User: What surface does this minibinder cover? Its target is an alpha-D-phosphohexomutase C-terminal domain-containing protein from Rhabditida.

Target: MANYLASQNLNMKKQLFNIYNKYGFHLIRNSYWTVPENNVTKKLFNNLRENGKYPVNIDGNNCEEKYVVKHVRDLNTGFDSSQPNNKAILPLSTTSDMITFTLASGSLVTLRASGTEPKIKYYIELQTEPGKTENDLEQVENELNQLENNVVQTLLQPEKYGLISR

Starting binder: NDREELQQLARKLLSAMQKGAKKEDIEKLFDELKYFAIQHDLDSEDSEIFLKLLEYAENYGPRMASFFYRFFFDN

A model of the two together, with the target as the first chain:
Amino acid sequence: MANYLASQNLNMKKQLFNIYNKYGFHLIRNSYWTVPENNVTKKLFNNLRENGKYPVNIDGNNCEEKYVVKHVRDLNTGFDSSQPNNKAILPLSTTSDMITFTLASGSLVTLRASGTEPKIKYYIELQTEPGKTENDLEQVENELNQLENNVVQTLLQPEKYGLISR
Amino acid sequence: NDREELQQLARKLLSAMQKGAKKEDIEKLFDELKYFAIQHDLDSEDSEIFLKLLEYAENYGPRMASFFYRFFFDN
């Protein structure tokens, strides 16, 4: 059983790299920061919304094109700039905050409040251009690390809100 | 419960894929499944339904493939 499952895992990993070569890499990073006080989460998300003026980029020190925000989907309010009427077609999350940013690079960043824990969670999806191979994985991982740093510094702002790292 | 709802969303997506639904309808159902899983911290599933979804995922690009591969093989 273990050898069969390991073989299936290896075969699926090879299929993924073939897909990545054809369409570009799609790597996922899922993590969180701890919130020190109950009201901080709501302040953070309300500031991101600031009367519908969501962030236009997530580039801490530079305005690189790949970090420009092209679309915002806020499942708490129902706003979705990727839809014709600016109305989300996905089920809303009215009891907790959940905002997804689509970047010009095709990357996706989802921030959400935990419903039961004092955490702000993020789900980062790095999308790269096609033509990369397994030999490029280290460089793609470095791009993912940079994107994560930008998300933390620009959107979470741990020093401003007193967030505690994982 | 959330695991049961995840399975219902997975069955709906699989059925749509098997019936040859439009790519845009498939992508909407996938996003519904994905963001439900993200919202509820559902990060693994070893059901036959998810294995079948992984097999179809290569037809829809790296976003679906990466998501289902992580669900089935990657922690």
């Amino acid at each position: 059983m273990a050898n069969y499952l390991a073989s299936q895992n290896l075969n699926m990993k090879k299929q993924l790299f073939n897909i990545y070569n054809k369409y570009g890499f799609h790597l996922i990073r899922n993590s969180y920061w701890t919130v020190p006080e109950n009201n901080v989460t709501k302040k953070l998300f309300n500031n991101l919304r600031e009367n519908g003026k969501y962030p236009v980029n997530i580039d801490g020190n530079n305005c690189e094109e790949k970090y420009v925000v092209k679309h915002v989907r806020d499942l708490n309010t129902g706003f979705d700039s990727s839809q014709p009427n600016n109305k989300a077609i996905l089920p809303l999350s009215t009891t907790s905050d959940m905002i997804t940013f689509t970047l010009a690079s095709g990357s996706l960043v989802t921030l959400r409040a935990s419903g039961t824990e004092p955490k702000i969670k993020y789900y980062i999806e790095l999308q790269t251009e096609p033509g990369k191979t397994e030999n490029d994985l280290e460089q793609v991982e470095n791009e993912l690390n940079q994107l994560e740093n930008n998300v933390v510094q620009t959107l979470l702002q741990p020093e401003k809100y007193g967030l505690i790292s994982r | 419960n959330d695991r049961e709802e995840l399975q219902q969303l997975a069955r709906k997506l699989l059925s749509a894929m098997q019936k040859g639904a439009k790519k845009e309808d498939i992508e909407k159902l996938f996003d519904e499944l994905k963001y439900f899983a993200i919202q509820h911290d559902l990060d693994s599933e070893d059901s036959e339904i998810f294995l079948k979804l992984l097999e179809y995922a290569e037809n829809y690009g790296p976003r679906m493939a990466s998501f289902f591969y992580r669900f089935f093989f990657d922690n």

Expert: It covers a helical patch including the target's M12, I19 and Y20, strands carrying H26, M98, R112 and Y123, and a loop around L90. All structures and outcomes here are model predictions, untested by experiment.

User: Taking that binder as the baseline, what about L to I at position 54 and P to K at position 62?

Expert: Predicted binding is weaker. In helix 3, I54 loses leucine's contact with the target's M12. In helix 4, K62 reaches the target's Q127 and the backbone of Y23 and T128, but gives up proline's packing on I19, Y20 and H26. The binder's S66 also loses its hydrogen bonds.

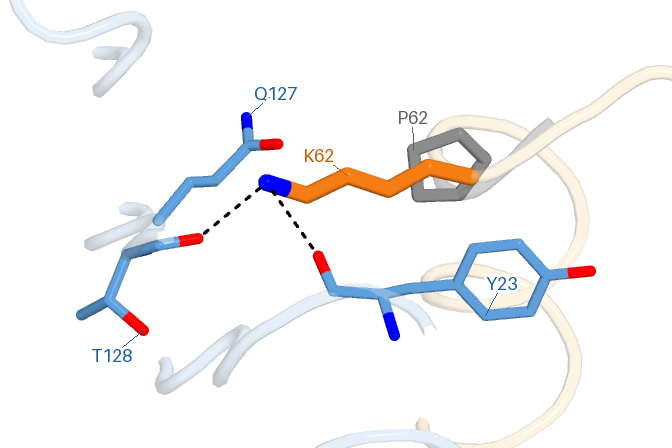
P to K at position 62 near the target's Y23, Q127 and T128, with the old binder overlaid on the new pose (old side chain gray, new orange, target blue). In every panel, a dashed line is a polar contact in that particular model; a bond that most other predictions lack is treated as absent in the text.

User: And Y to F at position 35 with R to K at position 63?

Expert: This candidate is computed to be unfavorable. Without the hydroxyl, residue 35 in helix 2 loses its hydrogen bond to the target's R73, and it trades L90 for T110. K63 still rests on the target's H26. Neither mutation is isolated.

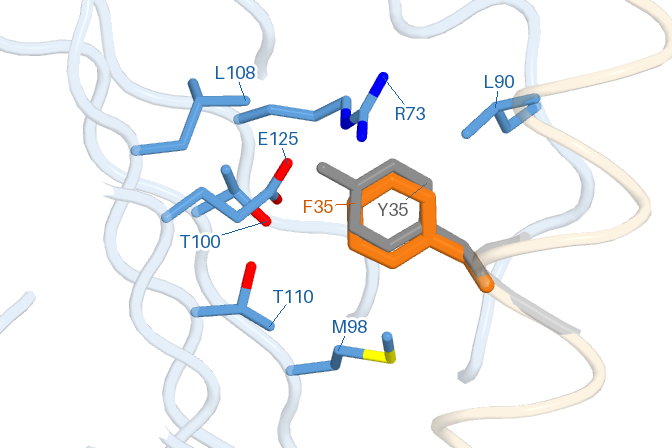
Y to F at position 35, with target residues including R73, L90, M98 and T110.

User: How about D to Y at position 41 and F to A at position 67?

Expert: Predicted affinity decreases sharply, and the binder has no reliable placement. The loop residue D41 forms salt bridges with the target's R112 and K121, which neutral tyrosine cannot replace. F67 only grazes the target, though it might support the binder's fold.

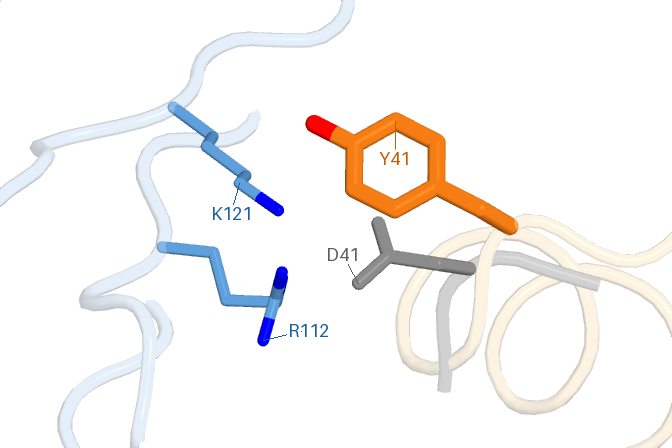
D to Y at position 41, with the target's R112 and K121.

User: What of E to R at position 32 and Y to V at position 35?

Expert: Predicted binding is stronger, making this the baseline. R32 lies against the target's L90, which glutamate hardly reaches. V35 keeps the packing on L90 and M98 but leaves R73, which now pairs with the binder's D31. A compact hydrophobic side chain may suit this spot, though the mutations share the credit.

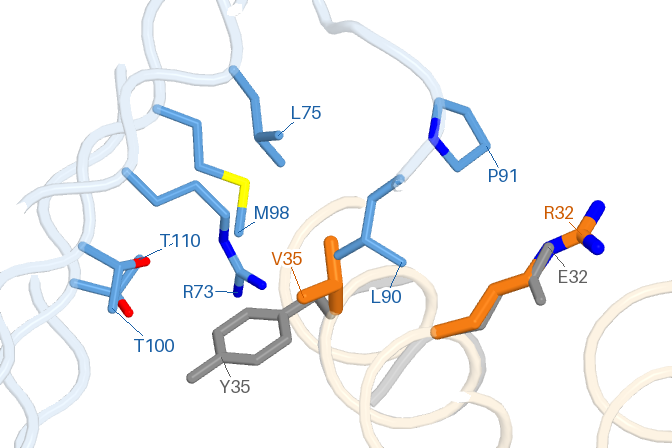
Y to V at position 35 and E to R at position 32, near the target's R73, L90 and M98.

User: Suppose we take V to E at position 35 and P to A at position 62?

Expert: The pair is predicted to impair binding greatly. E35 forms a salt bridge with the target's R73, but the binder's D31 loses its own, and valine's packing on M98 disappears. A62 keeps only Y20 from proline's patch on the target. Both changes plausibly sacrifice useful nonpolar contact.

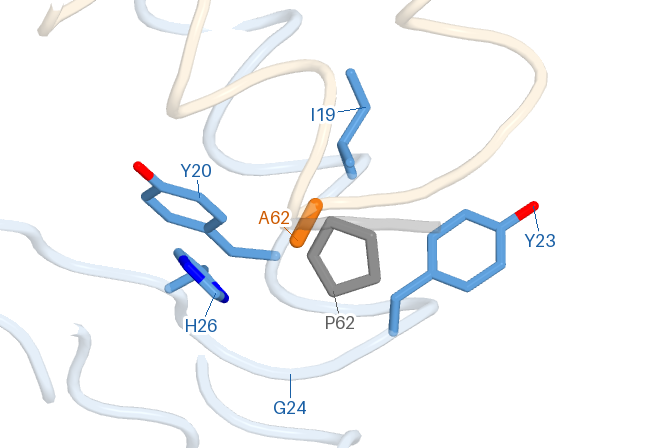
P to A at position 62, with the target's I19, Y20, Y23 and H26.

User: What about V to A at position 35, G to L at position 61 and P to V at position 62?

Expert: Predicted binding is much weaker, with no dependable pose to inspect. Alanine offers less surface to the target's L90 and M98. Replacing the loop glycine and adjoining proline might also disturb the turn into helix 4.

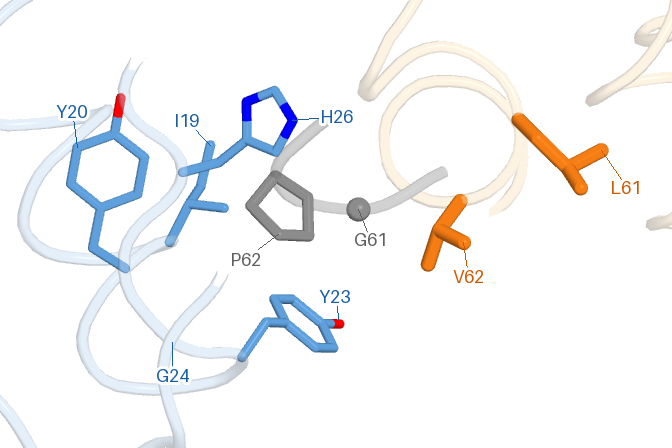
P to V at position 62 and G to L at position 61, overlaid on the earlier pose near the target's I19, Y20, Y23 and H26.

User: And D to M at position 41 with Y to A at position 69?

Expert: Predicted affinity falls steeply. M41 touches the target's R112 but forms no salt bridges. In helix 4, Y69 hydrogen-bonds to the target's N9 and covers M12, K13 and L16, whereas alanine reaches only L16. Either loss could be responsible.

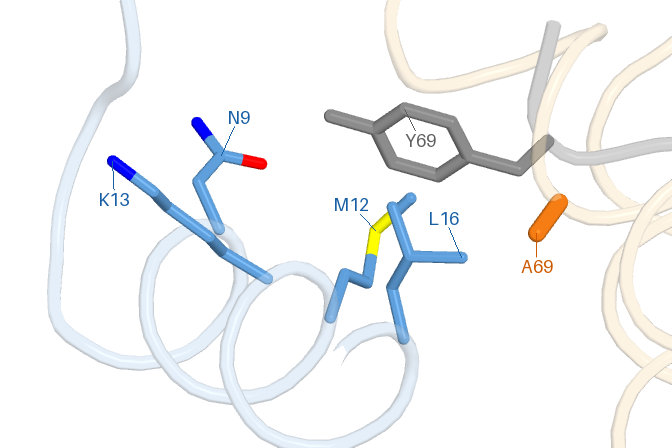
Y to A at position 69, with the target's N9, M12, K13 and L16.

User: How does Q to E at position 39 fare with F to N at position 67?

Expert: It is computed to be highly unfavorable. E39 hydrogen-bonds to the target's S93 but leaves M98, while N67 bonds to H26. The binder shifts, pulling its L54 and E58 off the target's M12 and I19. The new polar contacts apparently cannot compensate.

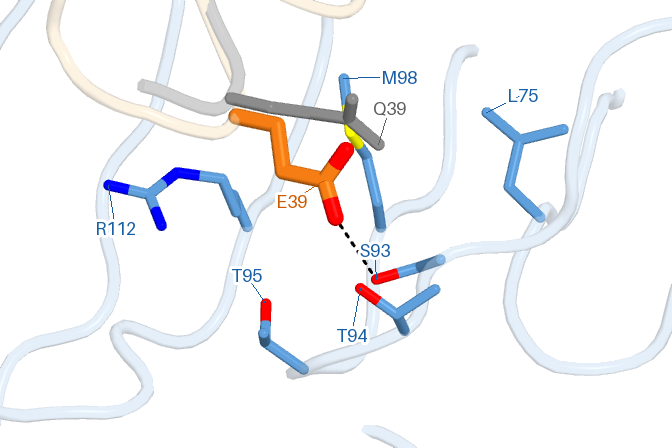
Q to E at position 39, near the target's S93, M98 and R112.

User: What about R to H at position 70 and D to E at position 74?

Expert: Predicted affinity increases, and both mutations enter the baseline. In helix 4, H70 keeps arginine's packing on the target's I28 but drops its hydrogen bond to N30. Neither acid at position 74 contacts the target steadily. These contacts do not explain the gain.

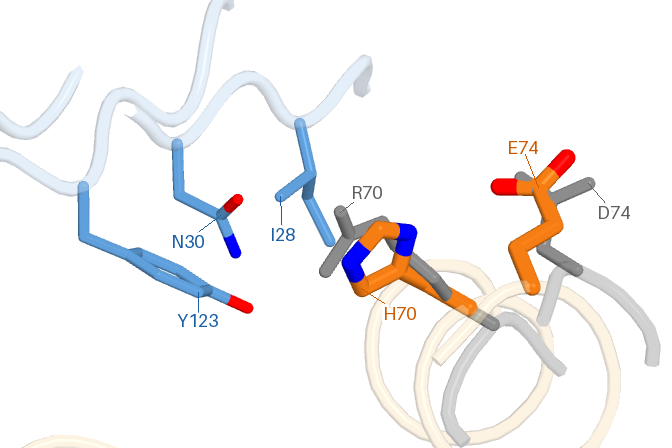
R to H at position 70 and D to E at position 74, with the target's I28, N30 and Y123.

User: And D to M at position 41 with L to F at position 51?

Expert: Predicted binding is far weaker. F51 settles against the target's Q8 and M12, which leucine merely brushes. M41 lies along the target's R112 and K121 without balancing their charge. Losing D41 again accompanies a large setback, suggesting that its charge matters, although it never changes alone.

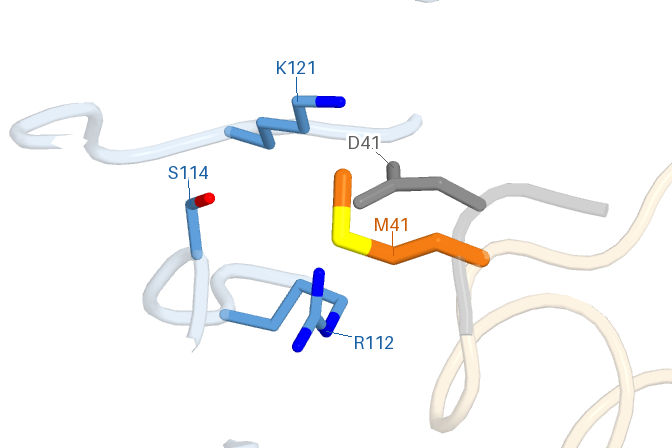
D to M at position 41, with the target's R112, S114 and K121.

User: What happens with L to P at position 54 and E to G at position 58?

Expert: They are predicted to impair binding. P54 still touches the target's M12, but G58 nearly loses I19, and the binder's E55 leaves M12. Proline and glycine both tend to destabilize helices, so helix 3 may suffer.

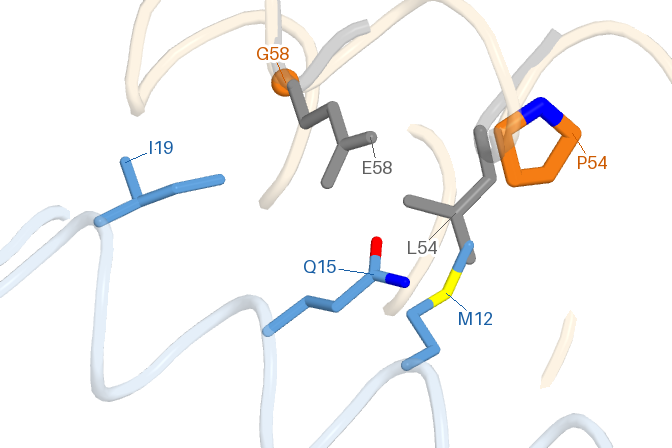
E to G at position 58 and L to P at position 54, with the target's M12, Q15 and I19.

User: How about R to I at position 32 and G to A at position 61?

Expert: Predicted affinity decreases. I32 still meets the target's L90, but the binder's V35 loses that contact and its Q39 loses a hydrogen bond to the target's S93. A61 lacks glycine's faint touch on the target's I19. The cause remains unclear.

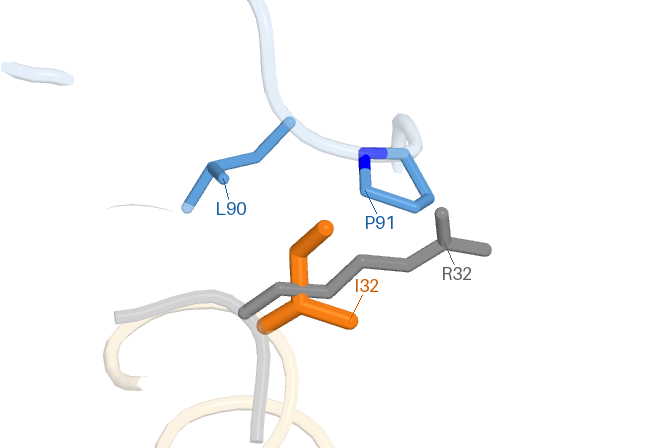
R to I at position 32, with the target's L90 and P91.

User: What of K to I at position 28, I to Y at position 38 and E to M at position 58?

Expert: Together they are predicted to improve binding and become the baseline. The binder's I28 packs against the target's I89, where lysine makes no steady contact in the previous baseline. Y38 stays on the target's M98 and Y123, adding a backbone hydrogen bond with Y123. M58 extends from the target's I19 to M12 and Q15. Broader hydrophobic coverage may explain the shared gain.

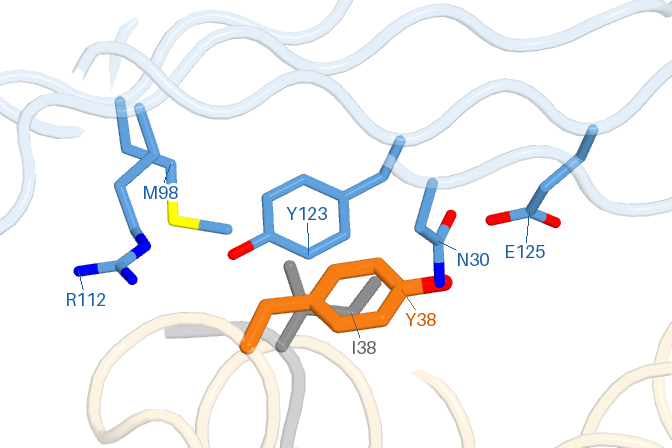
I to Y at position 38, near the target's M98, R112 and Y123.

User: And E to R at position 55, R to Y at position 63 and A to V at position 65?

Expert: Predicted binding is essentially unchanged, so the baseline stays. R55 adds a hydrogen bond to the target's Q8, and V65 packs on L16 and I19. Y63 retains the target's H26, L108 and G106 but loses the salt bridge to E125. Gains and losses may cancel.

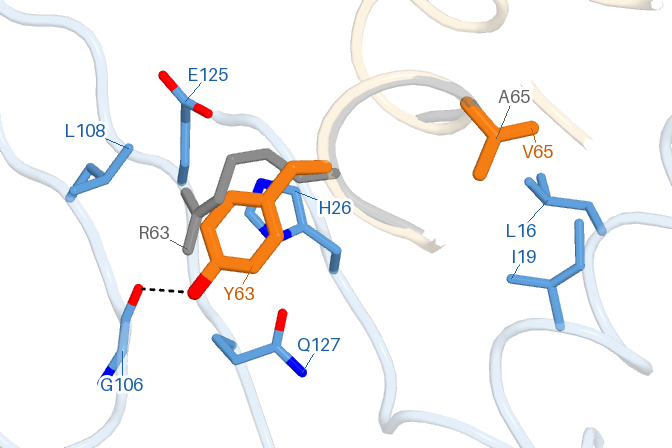
R to Y at position 63 and A to V at position 65, near the target's L16, I19, H26, L108 and E125.

User: What about R to S at position 63 and F to L at position 73?

Expert: Predicted affinity holds about level, and neither mutation is kept. S63 gives up nearly all of arginine's contacts, including the target's E125 and Q127. L73 keeps the target's N9 and M12 but loses Q8. Arginine's extensive network therefore seems dispensable here.

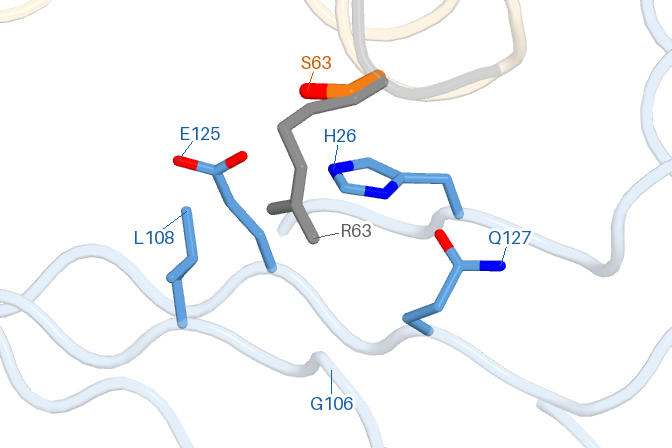
R to S at position 63, with the target's H26, G106, L108, E125 and Q127.

User: Which design is best overall, and what does this target want?

Expert: The best combines I28, R32, V35, Y38, M58, H70 and E74 on the binder. Its modelled interface is confident, and its predicted binding is much stronger than at the start.

Final binder: NDREELQQLARKLLSAMQKGAKKEDIEILFDRLKVFAYQHDLDSEDSEIFLKLLEYAMNYGPRMASFFYHFFFEN

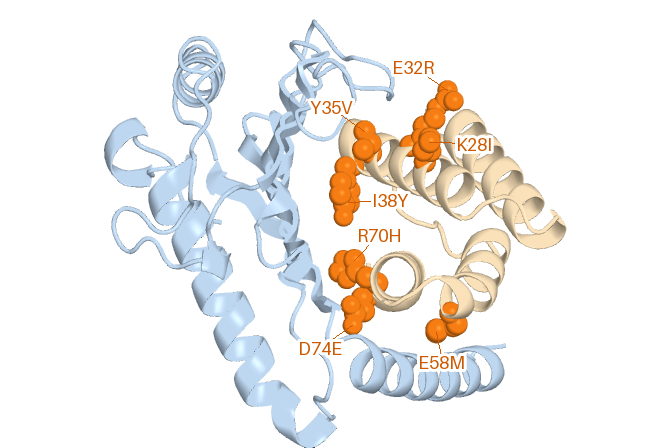
The final complex, with the target pale blue, the binder pale orange and side chains differing from the start as orange spheres.

Although the mutations come in groups, the predictions favor a consistent pattern. Keep an acid at binder position 41 facing the target's R112 and K121, and D31 paired with the target's R73. Along helix 2, use hydrophobic I28, compact V35 and aromatic Y38 to cover the target's I89, L90, M98 and Y123, with R32 and Q39 alongside.

Against the target's helical patch, the predictions favor the binder's L54, M58, P62 and Y69 for packing, with S66 supplying hydrogen bonds. Position 63 appears tolerant. Avoid neutralizing position 41, shrinking position 69, replacing G61, P62 or F67, putting proline or glycine into helix 3, or trading nonpolar packing for a new polar contact.